The target is a scavenger receptor cysteine-rich (SRCR) domain from Patiria pectinifera.

Target sequence: LRLAGGRTPLEGRVEVFHDGQWGTVCDDGWDLLDAKVVCTQLGNYEALSAKCCANFGQGTGPILIDGLACNGNEDLIEDCRHEGWGSHNCQHYEDAGVVCT

Starting antibody Fv, numbered sequentially along its heavy (H:) and light (L:) chains, with target residues left unprefixed: VH: EVQLVESGGALVQPGRSLRLSCAASGFTFDDEVMHWVRQAPGKGLEWVSGINAAGDPIGYADSVKGRFTISRDNAKNSLYLQVNSLRAEDTALYYCVKSSKPDSTYENGYLVFAYWGQGTLVTVSS VL: DIVMTQFPLSLPVTPGEPASISCRSSQSLLNRKGRNKLDWYLQKPGQSPQLLIYLASFRLSGVPDRFSGSGSGTDFTLKISRVEAEDVGVYYCMQSQELFTFGQGTRLEIK

Predicted complex (target, then binder):
């Protein structure tokens, strides 16, 4: 897990590493509970904002996660329910981002 | 207070080009998704293009692909639309639009067309 | 591409009477979490459009409760329980499932 394209290390496009590739998360249904898991996983940070629409720029790798449905208590983003790795109907203008604090 | 002021609309001949501008104030411009929406006289609304905070175009309506280019200058709090190879059907009032989340719900990532300027008129006529 | 169709295109109403405006999409507007990416806007005469309803059924803060939205998937309805003179204008639905597309608009007029 990493954040890319932000002005600080605590904000950016959410990228996950899966099967040897960095990829992005689609913003479909993206919410603050999803952002909470990301920020916690990065270093126990608080989630300030969930960003849609490639707010921090479009990624170039595969879109790996769509329909992420975290309850907010998961330790890792991959522990949250989703549509299956690489299963999506998205484009990179829909890449999800976060602002952690 | 959010303010969006469009400019650059003019009367031009077919095949010519214009650059439309939108001066933004009252919010942190470089954090926001922006759009152009147009309305031909007496007609409905048509989304033209959008651009994310990082300056990447979200996309273009099929009617303008290859002819129009959206851009922004975050240092100048300005949104632009370069409109090339203008046709009679491009005659419209062009609105600058700022997206925002509609309220403070779980769906913080959902954006609506919250703020609209007054528009700048482009007329394409022989 | 998603096509948005509104009907009626013109809706004359008597003040105090209900009004109903329909919007149909060529494809489902449900997102992965069961929300419909469909918003309703009103353009009053001489003004820029303003948001009324988002995600098909959520009323924006400050919008009167006589406005309500319903529907799911491909068929959506905006209802006004008692039309007032200030409700005159053109109503647009807009999908945001795949880029953005407005319906043709419904002109609500006082008859």
């Amino acid at each position: 897990l990493r954040l890319a394209g932000g002005r600080t290390p605590l904000e950016g496009r959410v990228e996950v590493f899966h099967d040897g590739q960095w990829g992005t998360v689609c913003d479909d249904g993206w919410d603050l509970l999803d952002a909470k898991v990301v920020c916690t996983q990065l270093g126990n940070y608080e989630a300030l904002s969930a960003k849609c629409c490639a707010n921090f720029g479009q990624g170039t790798g595969p879109i790996l996660i769509d329909g992420l449905a975290c309850n907010g208590n998961e330790d890792l983003i991959e522990d949250c329910r989703h549509e299956g790795w690489g299963s999506h109907n998205c484009q990179h203008y829909e890449d999800a981002g976060v602002v952690c604090t | 207070e959010v303010q969006l002021v469009e400019s650059g609309g003019a009367l031009v001949q077919p095949g010519r080009s214009l650059r439309l501008s939108c001066a933004a104030s009252g919010f942190t411009f470089d954090d926001e998704v922006m759009h152009w929406v147009r309305q031909a006289p007496g007609k409905g609304l048509e989304w033209v293009s959008g651009i994310n905070a990082a300056g990447d175009p979200i996309g273009y309506a099929d009617s303008v692909k290859g002819r129009f280019t959206i851009s922004r200058d975050n240092a100048k709090n300005s949104l632009y639309l370069q409109v090339n190879s203008l046709r009679a059907e491009d005659t419209a009032l062009y609105y600058c639009v700022k997206s925002s989340k509609p309220d403070s719900t779980y769906e913080n990532g959902y954006l609506v067309f919250a703020y609209w300027g007054q528009g700048t008129l482009v007329t394409v006529s022989s | 591409d998603i096509v948005m169709t509104q009907f009626p295109l013109s809706l004359p109403v008597t003040p105090g009477e209900p009004a109903s405006i329909s919007c149909r999409s060529s494809q489902s507007l449900l997102n992965r979490k069961g929300r419909n990416k469909l918003d309703w806007y009103l353009q009053k005469p001489g003004q820029s459009p303003q948001l009324l309803i988002y995600l098909a059924s959520f009323r924006l803060s400050g919008v009167p409760d006589r406005f309500s939205g319903s529907g799911s998937g491909t068929d959506f309805t905006l209802k006004i329980s008692r039309v007032e003179a200030e409700d005159v204008g053109v109503y647009y639905c807009m999908q945001s499932q795949e880029l953005f597309t407005f319906g043709q608009g419904t002109r609500l007029e006082i008859k």

All structures and binding outcomes here are model predictions, and experiments might disagree.

## Mutant 1: H:E107Q and L:R32S

H:E107 grazes G29, while L:R32 forms salt bridges with D66 and E83. Given these mutations, binding is expected to match the starting design, which remains the incumbent. H:Q107 packs against L32, and L:S32 hydrogen-bonds to the D28 backbone. The lost bridges may be dispensable, or offset by these contacts.

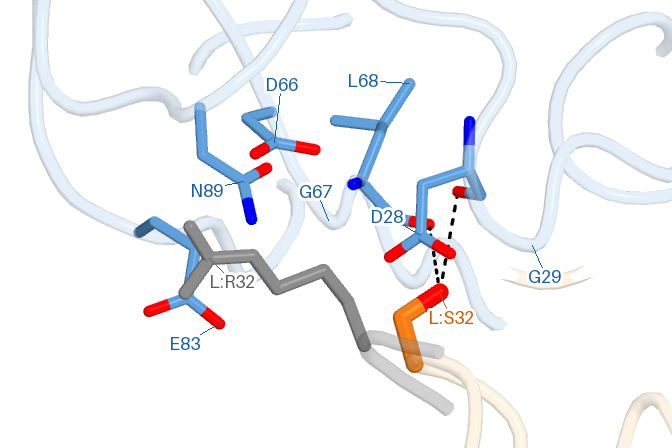
L:R32S near D28, D66 and E83, with the old side chain gray, the new one orange and the target blue. In every panel, a dashed line is a polar contact in that particular model; the text follows the consensus of the predictions, so the two can differ.

## Mutant 2: H:P57Y and H:I58N

H:P57 brushes Q58, and H:I58 rests against Y93. The mutant is predicted to be a severely compromised binder. No reliable pose emerges to explain why, though losing proline's rigidity or isoleucine's hydrophobic surface could matter.

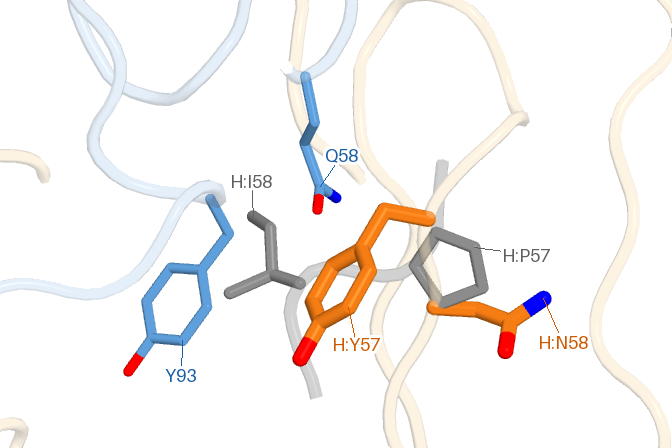
H:P57Y and H:I58N with Q58 and Y93.

## Mutant 3: H:D31H

H:D31 lies at the fringe of R7, K51 and N55. The modelled hold on the target loosens. Histidine hydrogen-bonds to R7, but an acid probably suits this positively charged neighborhood better.

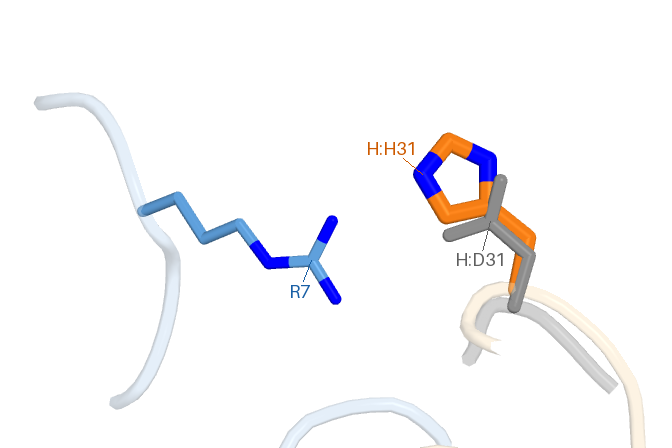
H:D31H beside R7.

## Mutant 4: H:G109A

H:G109, in CDR-H3, makes only glancing contact with W30, A50 and C52. With alanine here, the mutant is expected to outbind the incumbent, and replaces it. H:A109 packs against all three plus K51, and forms a backbone-to-backbone hydrogen bond with W30. The added methyl probably fills a small gap while steadying the loop.

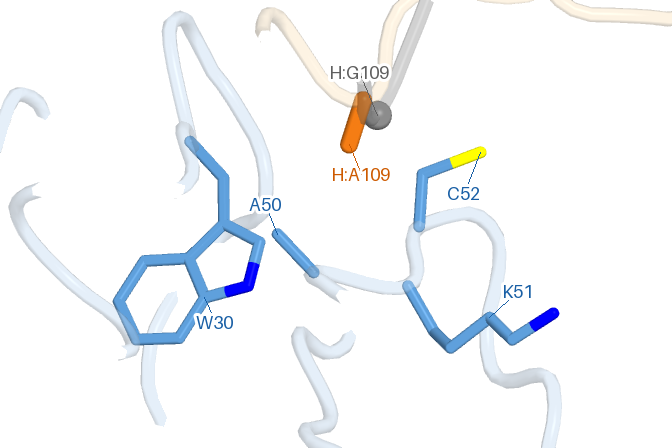
H:G109A among W30, A50, K51 and C52.

## Mutant 5: H:N52V and H:D56N

H:N52 hydrogen-bonds to the A54 backbone, and H:D56 skims G57 and Q58. The model treats this mutant as a much poorer binder. H:N56 packs against Q58, and H:V52 still touches A54, but valine's side chain cannot hydrogen-bond. That is a plausible cause, as is the lost charge at H:56.

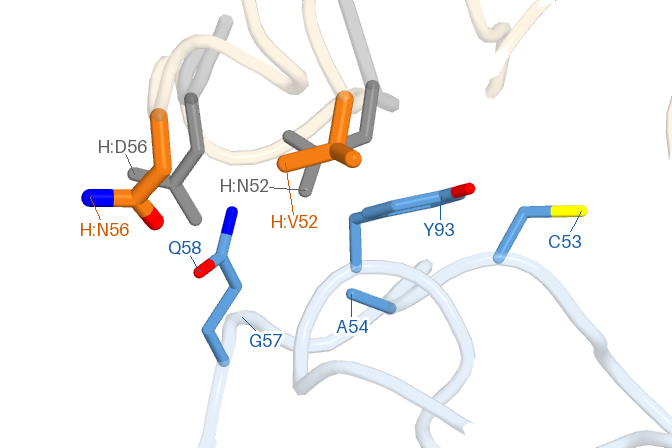
H:N52V and H:D56N near A54, G57 and Q58.

## Mutant 6: L:N31H and L:R32K

L:N31 leans on D28, while L:R32 pairs with D66 and E83. The predicted grip is neither tighter nor looser, so the incumbent stays. L:H31 only grazes G29, but L:K32 keeps the D66 salt bridge and hydrogen-bonds to N89. Both positions seem to have some latitude.

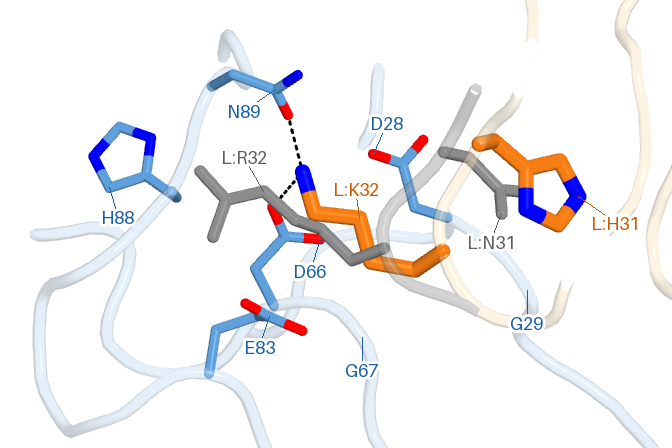
L:R32K and L:N31H near D28, D66, E83 and N89.

## Mutant 7: H:D56E and L:E98K

H:D56 just reaches G57 and Q58, and L:E98 brushes Y93. This pair is expected to surpass the incumbent, and both mutations carry forward. H:E56 packs against G57 and Q58, and both it and the H:P57 backbone gain hydrogen bonds to Q58. Glutamate's extra reach may be responsible. L:K98 stays peripheral, though its charge could also help on this acidic target.

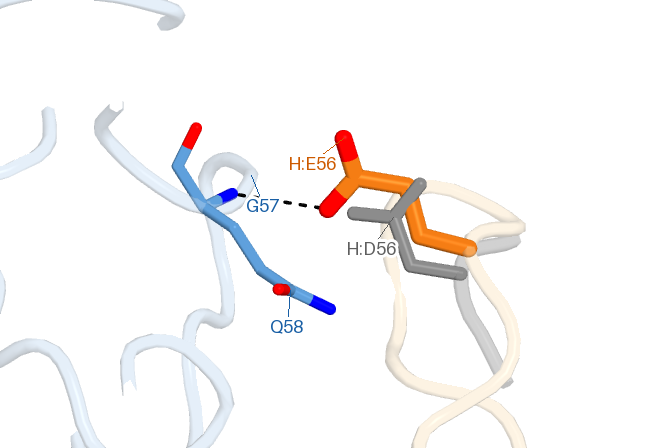
H:D56E beside G57 and Q58.

## Mutant 8: H:N52S and L:L99F

H:N52 bonds to the A54 backbone, while L:L99 packs against Y93 and hydrogen-bonds to it through its own backbone. The mutant comes out as a far weaker predicted binder, without a trustworthy pose. Serine may be too short or phenylalanine too bulky, but their effects cannot be separated.

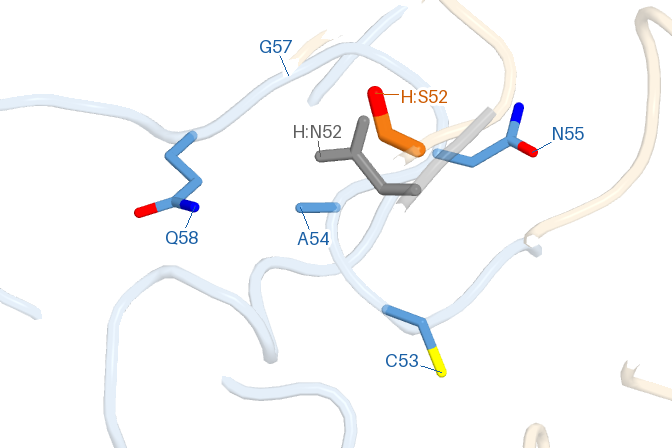
H:N52S near C53, A54 and N55.

## Mutant 9: L:R32Y

In the incumbent, L:R32 forms a salt bridge with D66 and hydrogen bonds with S87 and H88. Tyrosine leaves the computed hold about the same and is not kept. It packs against D66, E83, S87, H88 and N89, suggesting that positive charge is optional here.

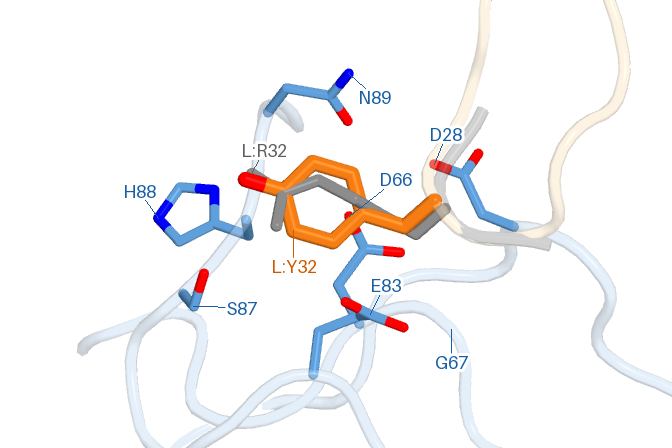
L:R32Y among D66, E83, S87, H88 and N89.

## Mutant 10: H:E56H and L:K98Y

H:E56 packs against G57 and hydrogen-bonds to the Q58 backbone, while L:K98 hardly meets Y93. Given these mutations, binding is expected to fall far short of the incumbent. H:H56 loses the bond and the close packing, and L:Y98 remains marginal. Losing glutamate's fit is a likely contributor, although the lysine's charge disappears too.

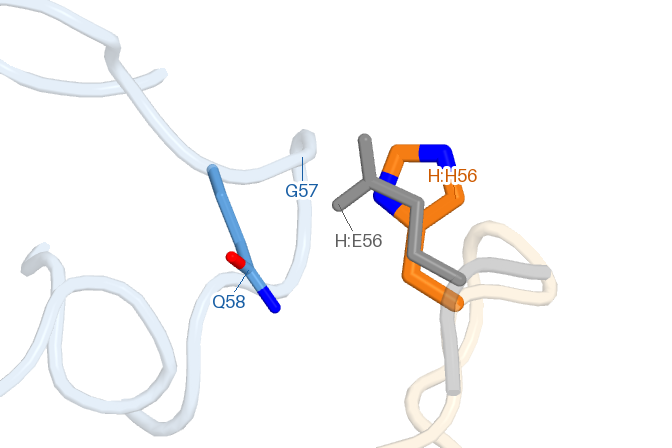
H:E56H beside G57 and Q58.

## Mutant 11: H:I58M and H:N108L

H:I58 packs against Y93, and H:N108 skims W30 and D31. The mutant is modelled as an improved binder and becomes the incumbent. H:M58 keeps the Y93 contact, while H:L108 settles against G29. Flexible methionine may fit the aromatic ring better, or leucine may add useful nonpolar surface.

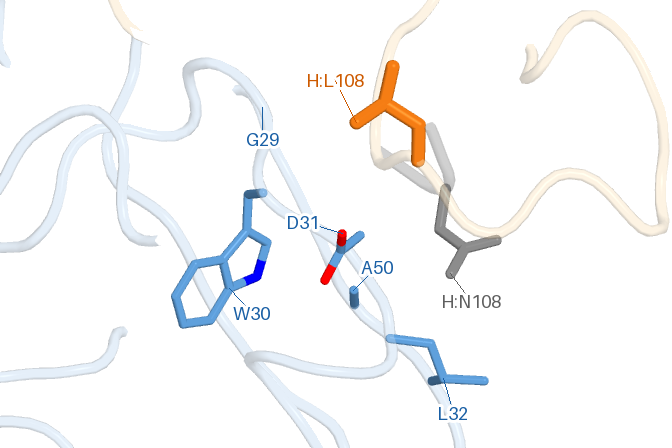
H:N108L near G29, W30 and D31.

## Mutant 12: H:A53H and L:K37D

H:A53 touches N55, and L:K37 forms salt bridges with D28 and E94. The predicted hold becomes much looser. H:H53 gains a hydrogen bond to the N55 backbone and packs against F56, but L:D37 puts a negative charge beside D28. Turning attraction into repulsion probably hurts, and histidine's bulk may too.

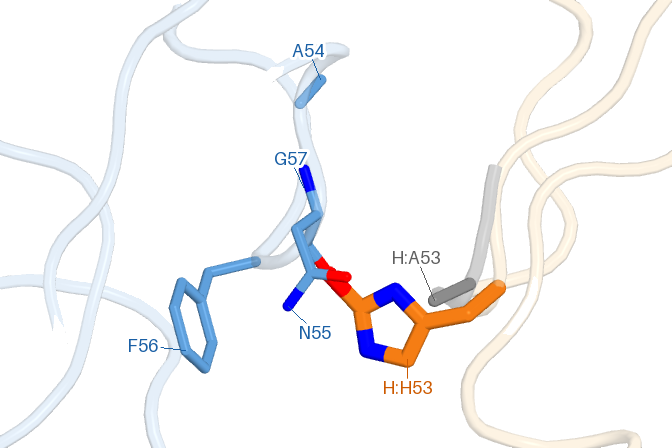
H:A53H near N55 and F56.

## Mutant 13: H:E107Y and L:L60A

H:E107 packs against L32 and shares a backbone hydrogen bond with it, while L:L60 has no lasting target contact. The pair is expected to beat the incumbent, and both mutations are kept. H:Y107 makes the same contacts and L:A60 still makes none, so the gain is unexplained. An aromatic ring may simply suit the hydrophobic L32.

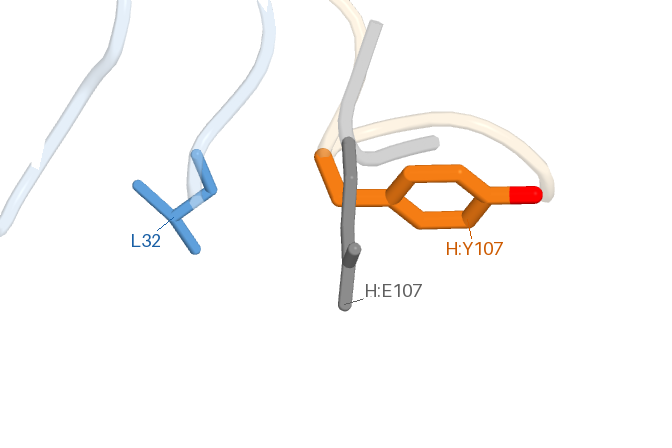
H:E107Y beside L32.

## Mutant 14: H:A53V and H:L108Y

In this incumbent, H:A53 only grazes N55, as H:L108 does W30 and D31. The mutant behaves as a weaker binder in the model. H:V53 packs against N55 and H:Y108 against D31, but H:N52 loses its packing on A54, and H:K101 its hydrogen bond to the A50 backbone. The extra bulk may displace neighboring contacts.

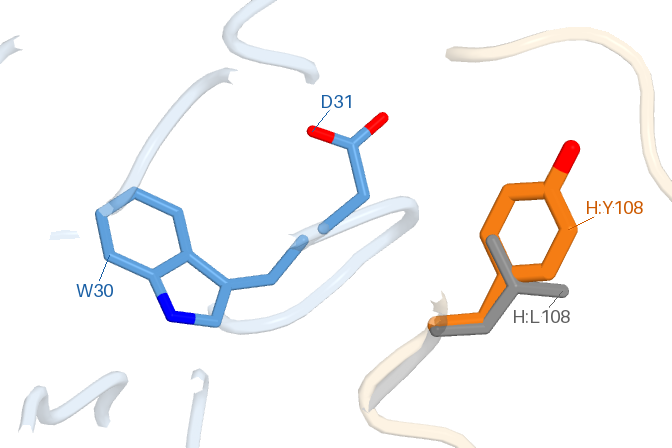
H:L108Y beside W30 and D31.

## Mutant 15: H:L108N and L:K33E

H:L108 lightly touches W30 and D31. L:K33 forms salt bridges with D31 and D34 and hydrogen-bonds to the G29 and L68 backbones. The computed grip loosens. Both new residues pack against G29, but the lysine's polar network vanishes, as does the backbone bond between H:Y107 and L32. Charge reversal is the likelier cause, though restoring asparagine may contribute.

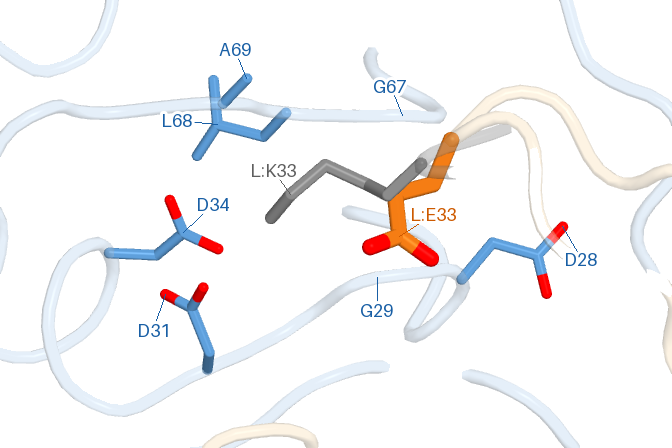
L:K33E near G29, D31, D34 and L68.

## What the target wants

The best design is mutant 13, predicted to bind far better than the start. It carries H:D56E, H:I58M, H:E107Y, H:N108L, H:G109A, L:L60A and L:E98K.

Final sequence: VH: EVQLVESGGALVQPGRSLRLSCAASGFTFDDEVMHWVRQAPGKGLEWVSGINAAGEPMGYADSVKGRFTISRDNAKNSLYLQVNSLRAEDTALYYCVKSSKPDSTYYLAYLVFAYWGQGTLVTVSS VL: DIVMTQFPLSLPVTPGEPASISCRSSQSLLNRKGRNKLDWYLQKPGQSPQLLIYLASFRASGVPDRFSGSGSGTDFTLKISRVEAEDVGVYYCMQSQKLFTFGQGTRLEIK

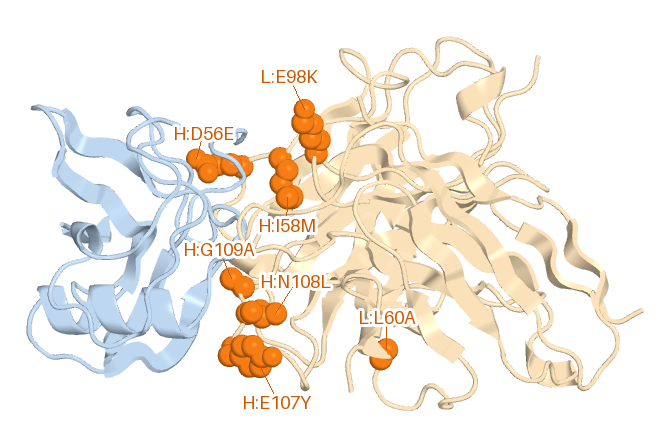
The final complex, with the target pale blue, the binder pale orange and mutated side chains as orange spheres.

The predictions favor alanine at H:109 against W30 and A50 through C52, the only gain traced to a single mutation. Around it, the preferred design packs H:L111 against C52 and C53, H:Y107 against L32, and H:M58 and L:L99 against Y93.

Exposed target backbone appears to want hydrogen-bond partners: asparagine at H:52 for A54, glutamate at H:56 for Q58 and lysine at H:101 for A50. The models also favor lysines at L:33 and L:37, facing the target's acidic residues, and aspartate over histidine at H:31 near R7. L:32 is forgiving despite its many contacts.

The changes to avoid are acids at L:33 or L:37, larger residues at H:53, and replacing H:N52 or the H:P57 and H:58 pair's rigid, nonpolar side chains. These warnings come from paired mutations, so blame for any one position remains tentative.